# Recognizing a charged helical surface on a DUF4168 protein

A surface rich in lysine and glutamate poses a chemical problem: its charges are comfortable in water, and a binder must repay the cost of covering them. The site on this DUF4168 domain-containing protein from Flavobacterium mixed such residues with hydrophobic side chains, across helices and adjoining loops. The binder was an antibody Fv, numbered here sequentially along each chain. All structures and all changes in binding came from computation, not experiment.

Target: MKKLLQILLFVLAFTMGANAQEKRELTPAEKAKQNVLELSKAIDTNGDDQFFVNMNNLFLAKHEALSREGITEAEKNEIYRNIDMKMRATFSENQIKQIQQQPGLYDRLIKN

Starting Fv: VH: QVQLQESGPGLVAPSQSLSITCTVSGFSLTSYDVNWVRQPPGKGLEWLGMITPVGLTAYNSALKSRLSISKDNSKSQVFLKMNSLHTDDTARYYCARQNFTELDYWGQGTTVTVSS VL: DIVLTQSPASLSASVGETVTITCRASGNIIGDLAWYQQKQGKSPQLLVYYTDNLADGVPSRFSGSGSGTQYSLKINSLQPDDFGSYYCQHEDVRTITFGGGTKLEIK

This is the structural model for those sequences.
């Protein structure tokens, strides 16, 4: 018999993944849109729509690079560093703090 | 267990202001966007605006000059204010939680009639 | 701003039939489209998000599809409980747009 407590902890962790049940892999373009949408909810750009086009291009390049077959952890880490540097050059210190106020958001924008 | 409930004035005179409160439970306003949507009698859904976890807002561009959305995280409440009411603002007003791009939980809505 | 055009505006069908409702976007929305069902007198309920993901508790006879500017909701083997209105929706940088709706009536 499966122990209820162990099953509940396993099911909670598994349910978080299993609720995504056989969903198709998102394309780099779809992933980039998701990054832009999340970013747009954390910072105010005073209606500068070109800003989000530029950020979409950055996130698209990230996801295309990360999707390469056989990519190594060292290559991934270099991509993450490049994205981090670009974001810090693009956003004010206050805007970075706004992004960081959302749990896990900065990390997702860099790595996912 | 996630719930949203709207509370509004029912009947309001033209030119006055509308205030509606959305009280939420089962989730934190610091984790989810909340949106306002209205539906005039017999018509479709019209998005009004939203507020993010950090308090940024966006509004339907046609209504922006008359709308204000705010919240009180500690009370689990989101507020909609609309100024300069017209009879065309008669509608059922909903608040809805946004997960990612989708509105996954909706309140029951509250009917507001603008009439003299 | 993106405009969503639903068709048909109304549709009559019998229990057991298969129906398809379409939503056309004025520009590429990159899969960001959801579908809602609203029964008369009730709040809208999420059916499908991000093109083809069924919301929890939605029967598998519902399915979403599409890409680019053209999206569809298909309902296989219509049940009496499926009659009502259907709306598509997308989000573009904190702004939400709904389609005009499709009323599905029993024949």
């Amino acid at each position: 018999m499966k122990k209820l407590l162990q099953i509940l902890l396993f099911v909670l962790a598994f349910t978080m993944g299993a609720n995504a049940q056989e969903k198709r892999e998102l394309t780099p373009a779809e992933k980039a849109k998701q990054n832009v949408l999340e970013l747009s909810k954390a910072i105010d750009t005073n209606g500068d729509d070109q800003f989000f086009v530029n950020m979409n291009n950055l996130f698209l390049a990230k996801h295309e690079a990360l999707s390469r077959e056989g990519i190594t952890e060292a290559e991934k880490n270099e991509i993450y560093r490049n994205i981090d540097m670009k974001m810090r050059a693009t956003f004010s210190e206050n805007q970075i703090k706004q992004i960081q106020q959302q749990p896990g958001l900065y990390d997702r924008l860099i790595k996912n | 267990q996630v719930q949203l409930q709207e509370s509004g004035p029912g009947l309001v005179a033209p030119s006055q202001s509308l205030s509606i409160t959305c009280t939420v439970s089962g989730f934190s306003l610091t984790s989810y966007d909340v949106n306002w949507v209205r539906q005039p009698p017999g018509k479709g859904l019209e998005w009004l605006g939203m507020i993010t976890p950090v308090g940024l807002t966006a509004y339907n561009s046609a209504l922006k000059s008359r709308l204000s959305i705010s919240k009180d995280n500690s009370k689990s409440q989101v507020f909609l204010k609309m100024n300069s009411l017209h009879t065309d603002d008669t509608a059922r007003y909903y608040c809805a939680r946004q997960n990612f791009t989708e509105l996954d939980y909706w309140g029951q809505g509250t009917t507001v009639t603008v009439s003299s | 701003d993106i405009v969503l055009t639903q068709s048909p505006a109304s549709l009559s069908a019998s229990v057991g039939e298969t129906v398809t409702i379409t939503c056309r976007a004025s520009g590429n929305i990159i899969g960001d489209l959801a579908w809602y069902q609203q029964k008369q007198g009730k709040s809208p309920q999420l059916l499908v998000y991000y093109t083809d993901n069924l919301a929890d508790g939605v029967p598998s006879r519902f399915s979403g599809s599409g890409s680019g500017t053209q999206y569809s909701l298909k309902i296989n083997s219509l049940q009496p409980d499926d009659f009502g209105s259907y709306y598509c929706q997308h989000e573009d940088v904190r702004t939400i747009t709904f389609g005009g709706g499709t009323k599905l009536e029993i024949k």

In the starting model, target K41 formed salt bridges with heavy-chain D33 and light-chain E91, while target K33 paired with light-chain D32. The second light-chain loop lay against target K23, R24, L26 and E30. Each step was compared with the baseline, the best design up to that point.

## Step 1

Heavy-chain F100Y/light-chain I29M left predicted affinity essentially unchanged. The tyrosine kept the ring's contacts with target Q34 and E38 and added L37, but lost a backbone hydrogen bond to K41. The methionine gave up the backbone bond to target K33. Gains and losses may have cancelled, and the starting design remained the baseline.

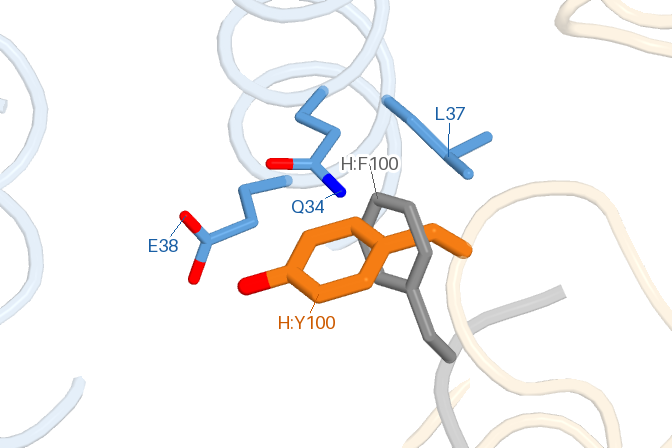
Heavy-chain F100Y, with the old side chain gray, the new one orange, and target Q34, L37 and E38 blue. Throughout, dashed lines are the polar contacts of just the one model drawn; the text goes by what most predictions agree on, which may be fewer bonds.

## Step 2

Heavy-chain T52R/light-chain D32L was predicted to diminish binding sharply and was discarded. The threonine had rested against target K41, and the aspartate had paired with target K33. No reliable complex emerged, so repulsion between the new arginine and K41 was only a plausible explanation.

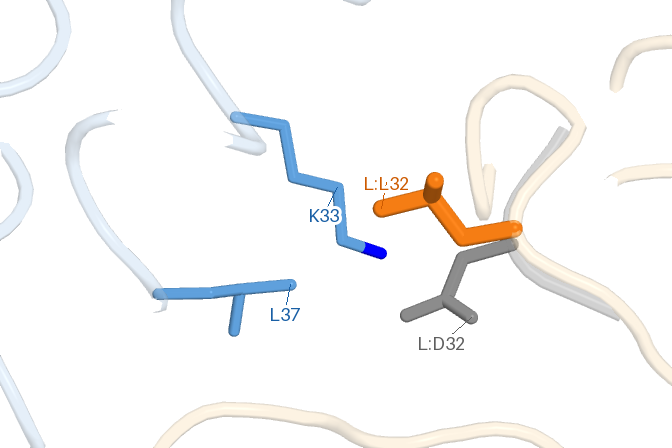
Light-chain D32L, overlaid on the baseline pose, with target K33 and L37.

## Step 3

With heavy-chain T52I/light-chain Y50T, predicted affinity decreased greatly. Isoleucine removed a hydroxyl beside target K41, while threonine replaced a ring that had covered target L26 and E30. Either loss could have mattered, but the variant could not be placed with confidence. The baseline stood.

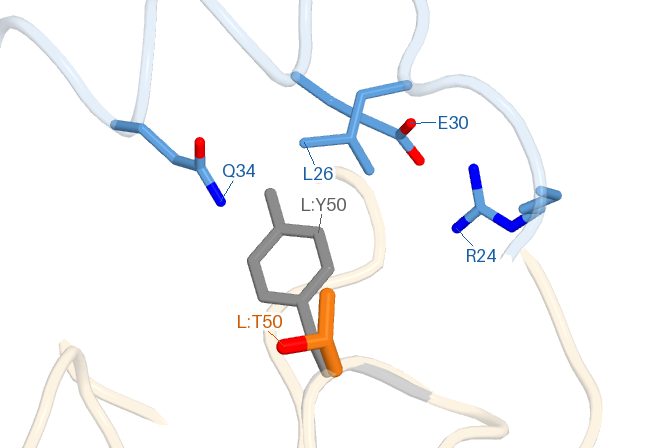
Light-chain Y50T, overlaid on the baseline pose, with target R24, L26, E30 and Q34.

## Step 4

Light-chain D32W/Y50N was predicted to be very harmful and was dropped. It put a bulky neutral ring where an acid had met target K33, and a small amide where tyrosine had met target L26 and E30. The modelled complex was too uncertain to reveal new contacts.

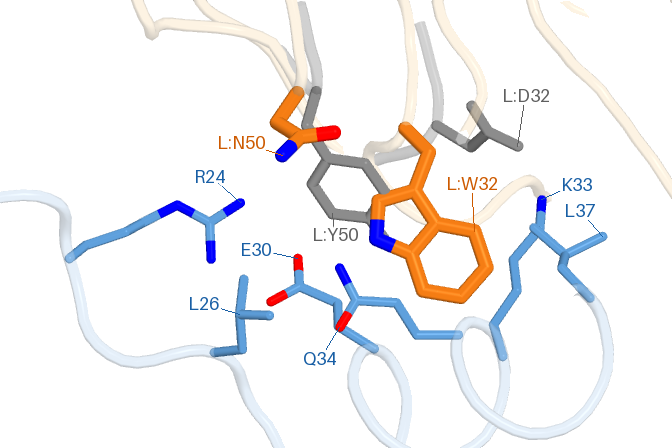
Light-chain D32W/Y50N, overlaid on the baseline pose, with target R24, L26, E30, K33, Q34 and L37.

## Step 5

Heavy-chain D33V/light-chain D32P was predicted to boost binding greatly and became the baseline. Both edits, in the first binding loop of each chain, removed salt bridges. Valine still lay against target K41, which retained light-chain E91 as a partner. Proline settled on target L37, while target K33 lost its bond to the light-chain I29 backbone and paired with light-chain D92. Heavy-chain V54 also reached target A42.

The interface plausibly gained nonpolar contact and shed acids that were costly to bury, without leaving either lysine unpaired. Neither edit could be credited alone.

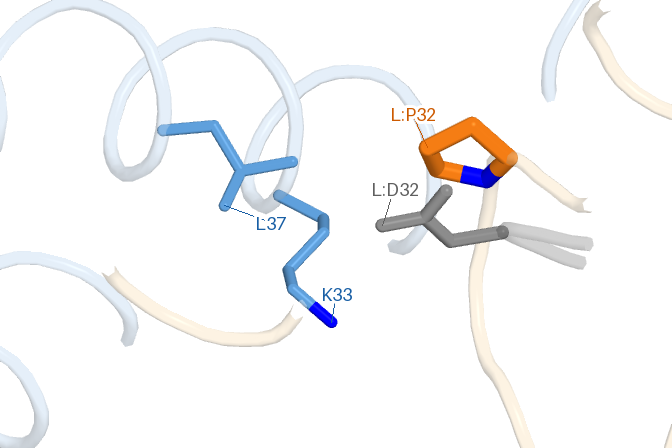
Light-chain D32P beside target K33 and L37.

## Step 6

Heavy-chain D104L/light-chain P32S was predicted to be harmless but no improvement, so the baseline stayed. Heavy-chain position 104 made no lasting contact either way. As the pose shifted, serine met target K33 instead of L37, and heavy-chain F100 also left L37. New backbone hydrogen bonds from light-chain I29 and E91 to target K33 may have compensated.

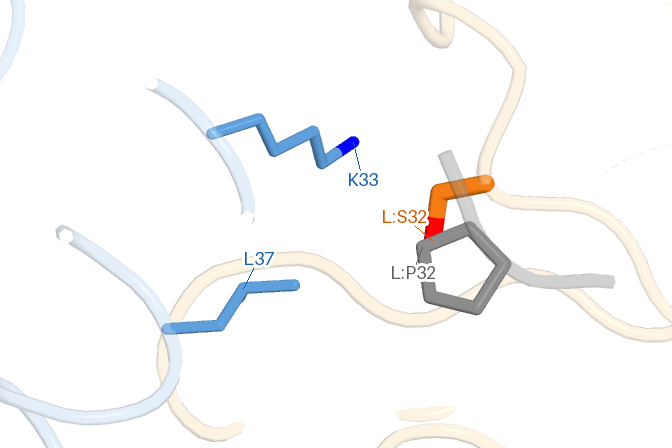
Light-chain P32S beside target K33 and L37.

## Step 7

Heavy-chain F100Y/light-chain Y50R decreased predicted affinity steeply and was not kept. No dependable pose resulted. Because F100Y had been tolerated in step 1, suspicion fell on the arginine, which put a flexible cation where a ring had lain against target L26 and Q34.

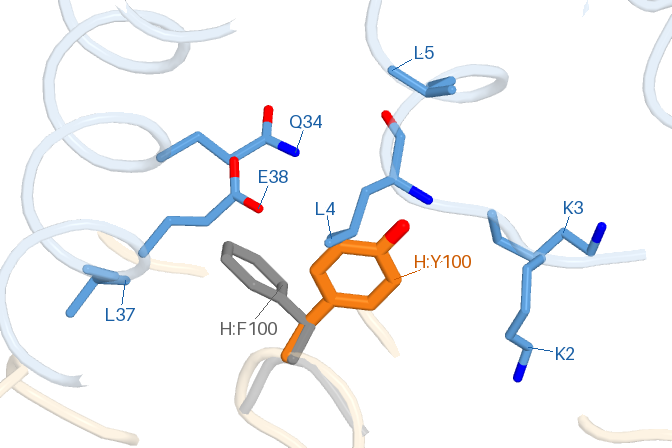
Heavy-chain F100Y, overlaid on the baseline pose, with target K2, K3, L4, L5, Q34, L37 and E38.

## Step 8

Heavy-chain V54G/light-chain P32D was predicted to diminish binding severely and was rejected. Glycine lost the valine's contact with target A42. In a shifted pose, the restored aspartate paired with target K33, but light-chain D92 no longer did, and target L37 lost both the proline and heavy-chain F100. Recovering the old salt bridge apparently could not offset the lost packing.

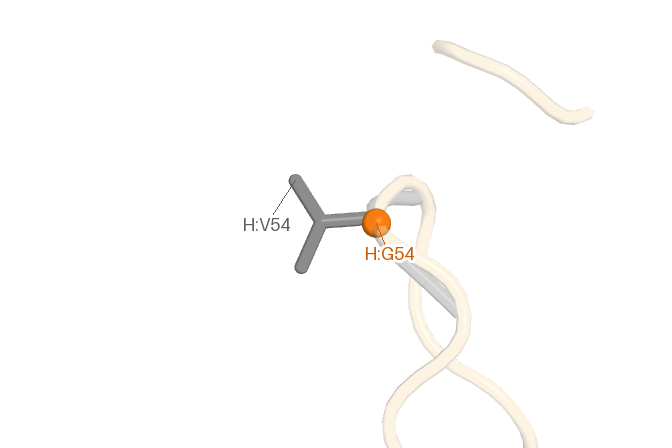
Heavy-chain V54G, with the old binder laid onto the new pose and no target residue near enough to draw.

## Step 9

For heavy-chain V54T/L56I/light-chain V93F, predicted affinity fell far below the baseline, which was retained. The heavy-chain pair had covered target A42, I43 and D44, and the light-chain valine had touched target F52. The larger phenylalanine may have crowded that patch, but without a trustworthy pose the cause stayed open.

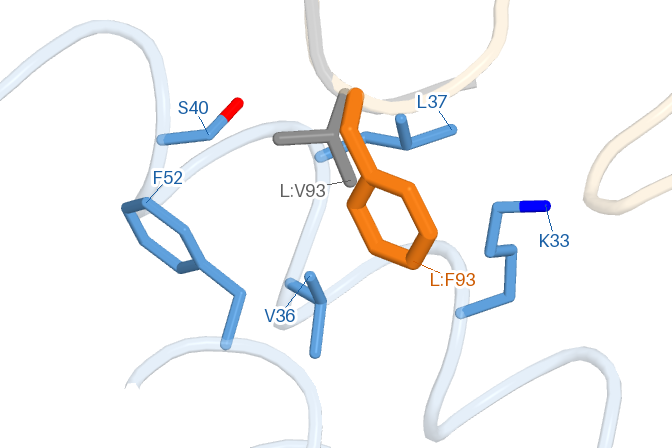
Light-chain V93F, overlaid on the baseline pose, with target K33, V36, L37, S40 and F52.

## Step 10

Heavy-chain F100Y/light-chain E91K was predicted to be highly harmful and was set aside. Although the complex could not be modelled reliably, the charge reversal was the likelier cause: the glutamate that had neutralized target K41 became another lysine.

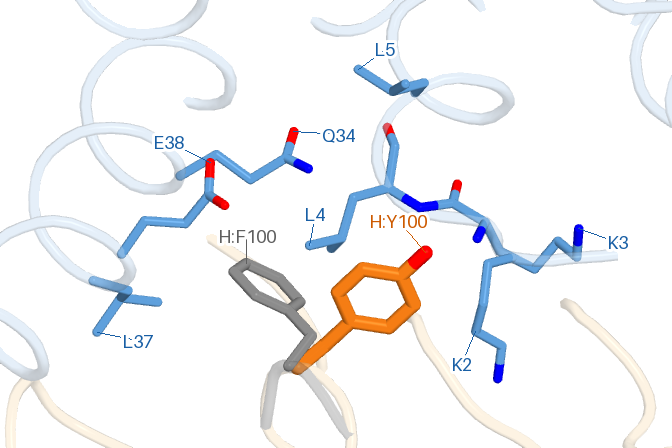
Heavy-chain F100Y, superposed on the baseline complex, with target K2, K3, L4, L5, Q34, L37 and E38.

## Step 11

Heavy-chain D104W/light-chain R94N brought a large decrease in predicted affinity, leaving the baseline in place. The aspartate had made no stable target contact, whereas the arginine had lain against target S40 and hydrogen-bonded to its backbone. Asparagine may have been too short to substitute, though the variant's placement was unresolved.

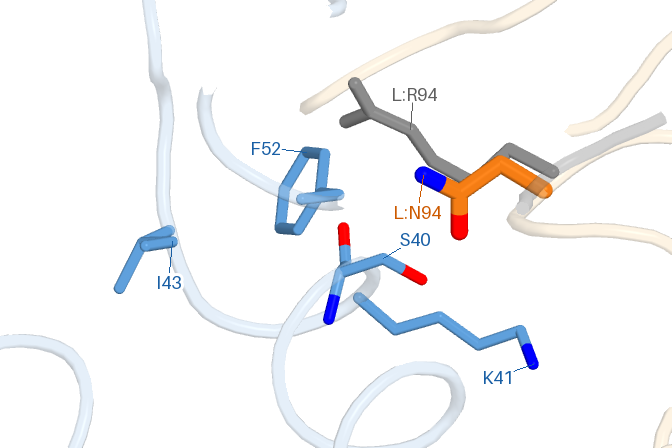
Light-chain R94N, overlaid on the baseline pose, with target S40, K41, I43 and F52.

## Step 12

Heavy-chain N99T/light-chain E91P was predicted to diminish binding markedly and was discarded. Heavy-chain position 99 only grazed the target before and after. The new proline abolished the salt bridge to target K41, the pose moved, and heavy-chain F100 and light-chain P32 both left target L37. This again suggested a need for the glutamate, although proline could also have distorted its loop.

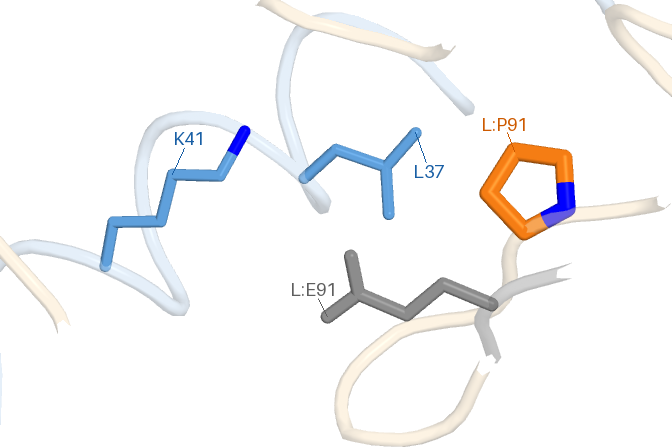
Light-chain E91P with target L37 and K41.

## Step 13

With heavy-chain V54N/F100Y/light-chain T51F, predicted affinity increased, and all three edits entered the baseline. Where valine had simply touched target A42, asparagine hydrogen-bonded to the backbones of target A42 and Q98, and to Q102. Light-chain position 51, previously without a lasting contact, laid its new ring against target R24, L26 and E30.

The tyrosine kept target E38 and the backbone bond to K41 but lost Q34 and L37. The other two edits therefore seemed the likelier contributors, although none was tested alone.

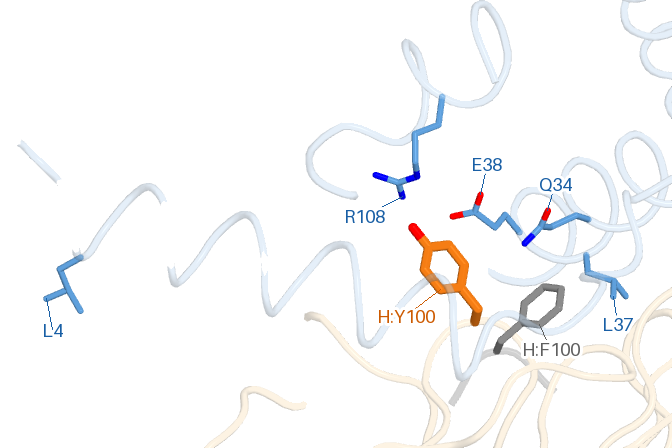
Heavy-chain F100Y with target L4, Q34, L37, E38 and R108.

## Step 14

Heavy-chain A58G/light-chain I30V was predicted to be helpful and was carried forward. The smaller valine kept target A29 and E30 and added K33, which gained hydrogen bonds with light-chain H90 and the G31 backbone. Heavy-chain Y100 lost its contact with target E38. Trimming the isoleucine may have let the light chain close around the lysine, but an indirect effect of the glycine, which made no steady contact, remained possible.

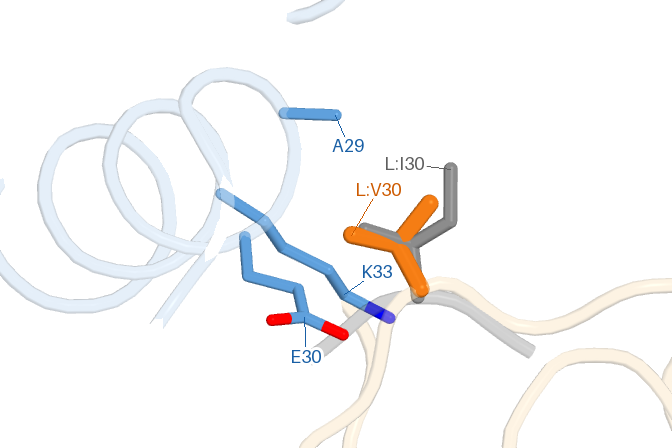
Light-chain I30V against target A29, E30 and K33.

## Step 15

Heavy-chain N54S/light-chain Y50T was predicted to be very harmful, and the baseline stood. Serine lost the asparagine's hydrogen bonds to target A42, Q98 and Q102, while threonine only brushed target L26 and Q34. The pose shifted, and the newly gained contacts with target K33 disappeared. Both replacements probably lacked reach.

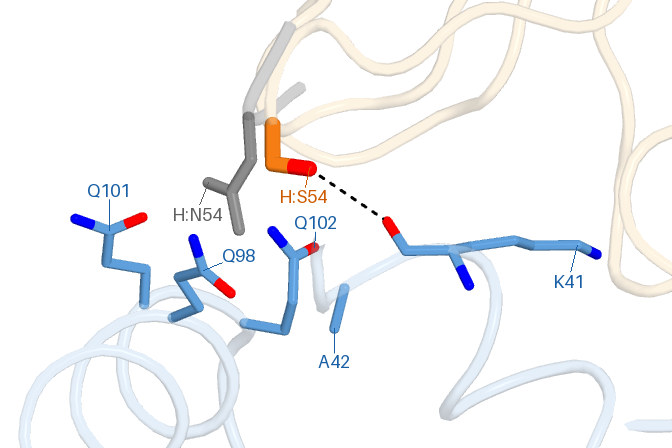
Heavy-chain N54S with target K41, A42, Q98, Q101 and Q102.

## Step 16

Heavy-chain P53R/light-chain Y50L decreased predicted affinity and was not adopted. Leucine preserved the contacts with target L26 and Q34, and arginine added a hydrogen bond to target Q102. However, neighbouring heavy-chain N54 lost its bond to target Q98 and its packing against Q101 and Q102. The proline may have been holding that loop in a useful shape.

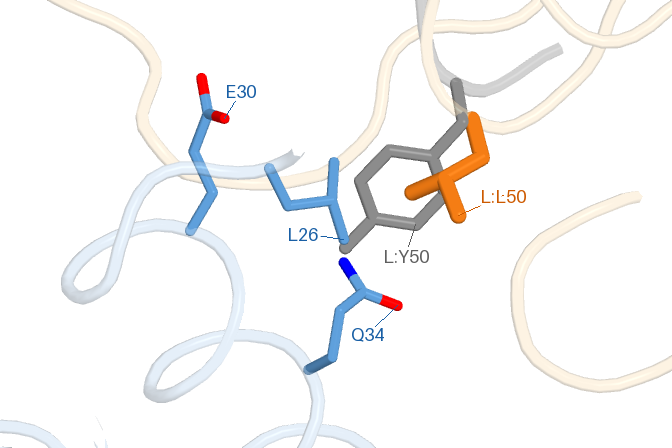
Light-chain Y50L with target L26, E30 and Q34.

## Step 17

Light-chain F51Y/D52N/E91L was predicted to diminish binding greatly and was dropped. Tyrosine kept target L26 but lost R24 and E30, and asparagine lost the hydrogen bond to the target R24 backbone. Leucine still touched target L37 but could not pair with K41. The pose also shifted, loosening heavy-chain P53 and N54, so the damage appeared to be spread across the interface.

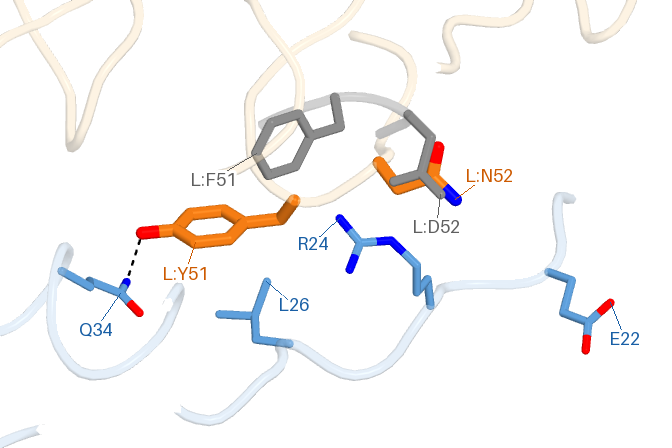
Light-chain F51Y/D52N, with the old binder laid onto the new pose, near target E22, R24, L26 and Q34.

## Step 18

After light-chain D52I/N53R/V93L, predicted affinity decreased, and the baseline was kept. Isoleucine touched target R24 without bonding to its backbone, and arginine lost the asparagine's contact with target K23. Leucine retained target F52 but not S40. Removing an acid and adding a cation beside the target's basic K23 and R24 was plausibly unfavorable.

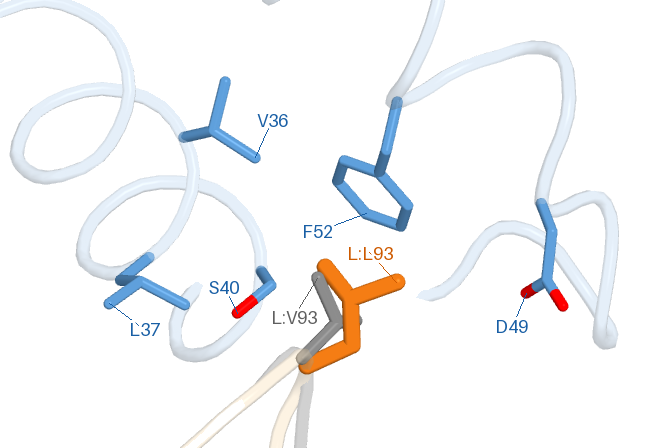
Light-chain V93L with target V36, L37, S40, D49 and F52.

## What the target favored

The best design came from step 14, with a confidently modelled interface and predicted binding far stronger than at the start. It carried heavy-chain D33V/V54N/A58G/F100Y and light-chain I30V/D32P/T51F.

Final Fv: VH: QVQLQESGPGLVAPSQSLSITCTVSGFSLTSYVVNWVRQPPGKGLEWLGMITPNGLTGYNSALKSRLSISKDNSKSQVFLKMNSLHTDDTARYYCARQNYTELDYWGQGTTVTVSS VL: DIVLTQSPASLSASVGETVTITCRASGNIVGPLAWYQQKQGKSPQLLVYYFDNLADGVPSRFSGSGSGTQYSLKINSLQPDDFGSYYCQHEDVRTITFGGGTKLEIK

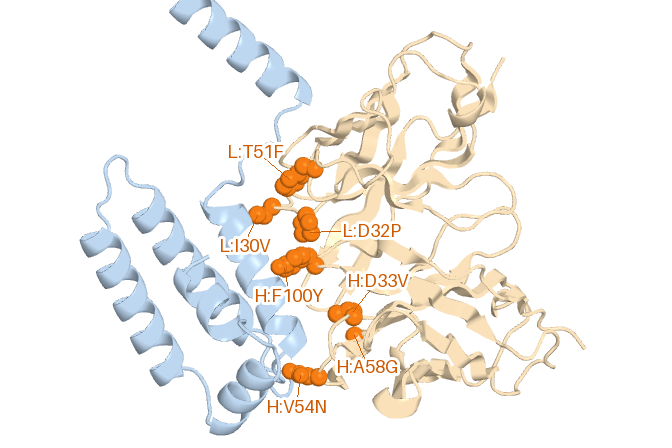
The final complex, with the target pale blue, the binder pale orange and side chains that differ from the start as orange spheres.

The predictions favored giving target K41 and K33 each an acidic partner amid compact, uncharged neighbours. K41 paired with light-chain E91 and lay against heavy-chain V33 and T52. K33 paired with light-chain D92, supported by light-chain V30, G31 and H90, while nearby light-chain P32 covered target L37.

Around target R24 and L26, they favored aromatic rings at light-chain 50 and 51 and a hydrogen-bonding aspartate at 52. Across the interface, they favored an amide at heavy-chain 54, next to P53, bridging target A42, Q98 and Q102. Light-chain V93 and R94 supplied a small hydrophobe and a long hydrogen-bond donor at target S40.

Every step that replaced light-chain Y50 or E91, or enlarged heavy-chain T52 or light-chain V93, lowered predicted affinity, as did those that shortened heavy-chain 54 or restored the acid at light-chain 32. Because edits always came in combination, these were warnings drawn from patterns, not isolated effects.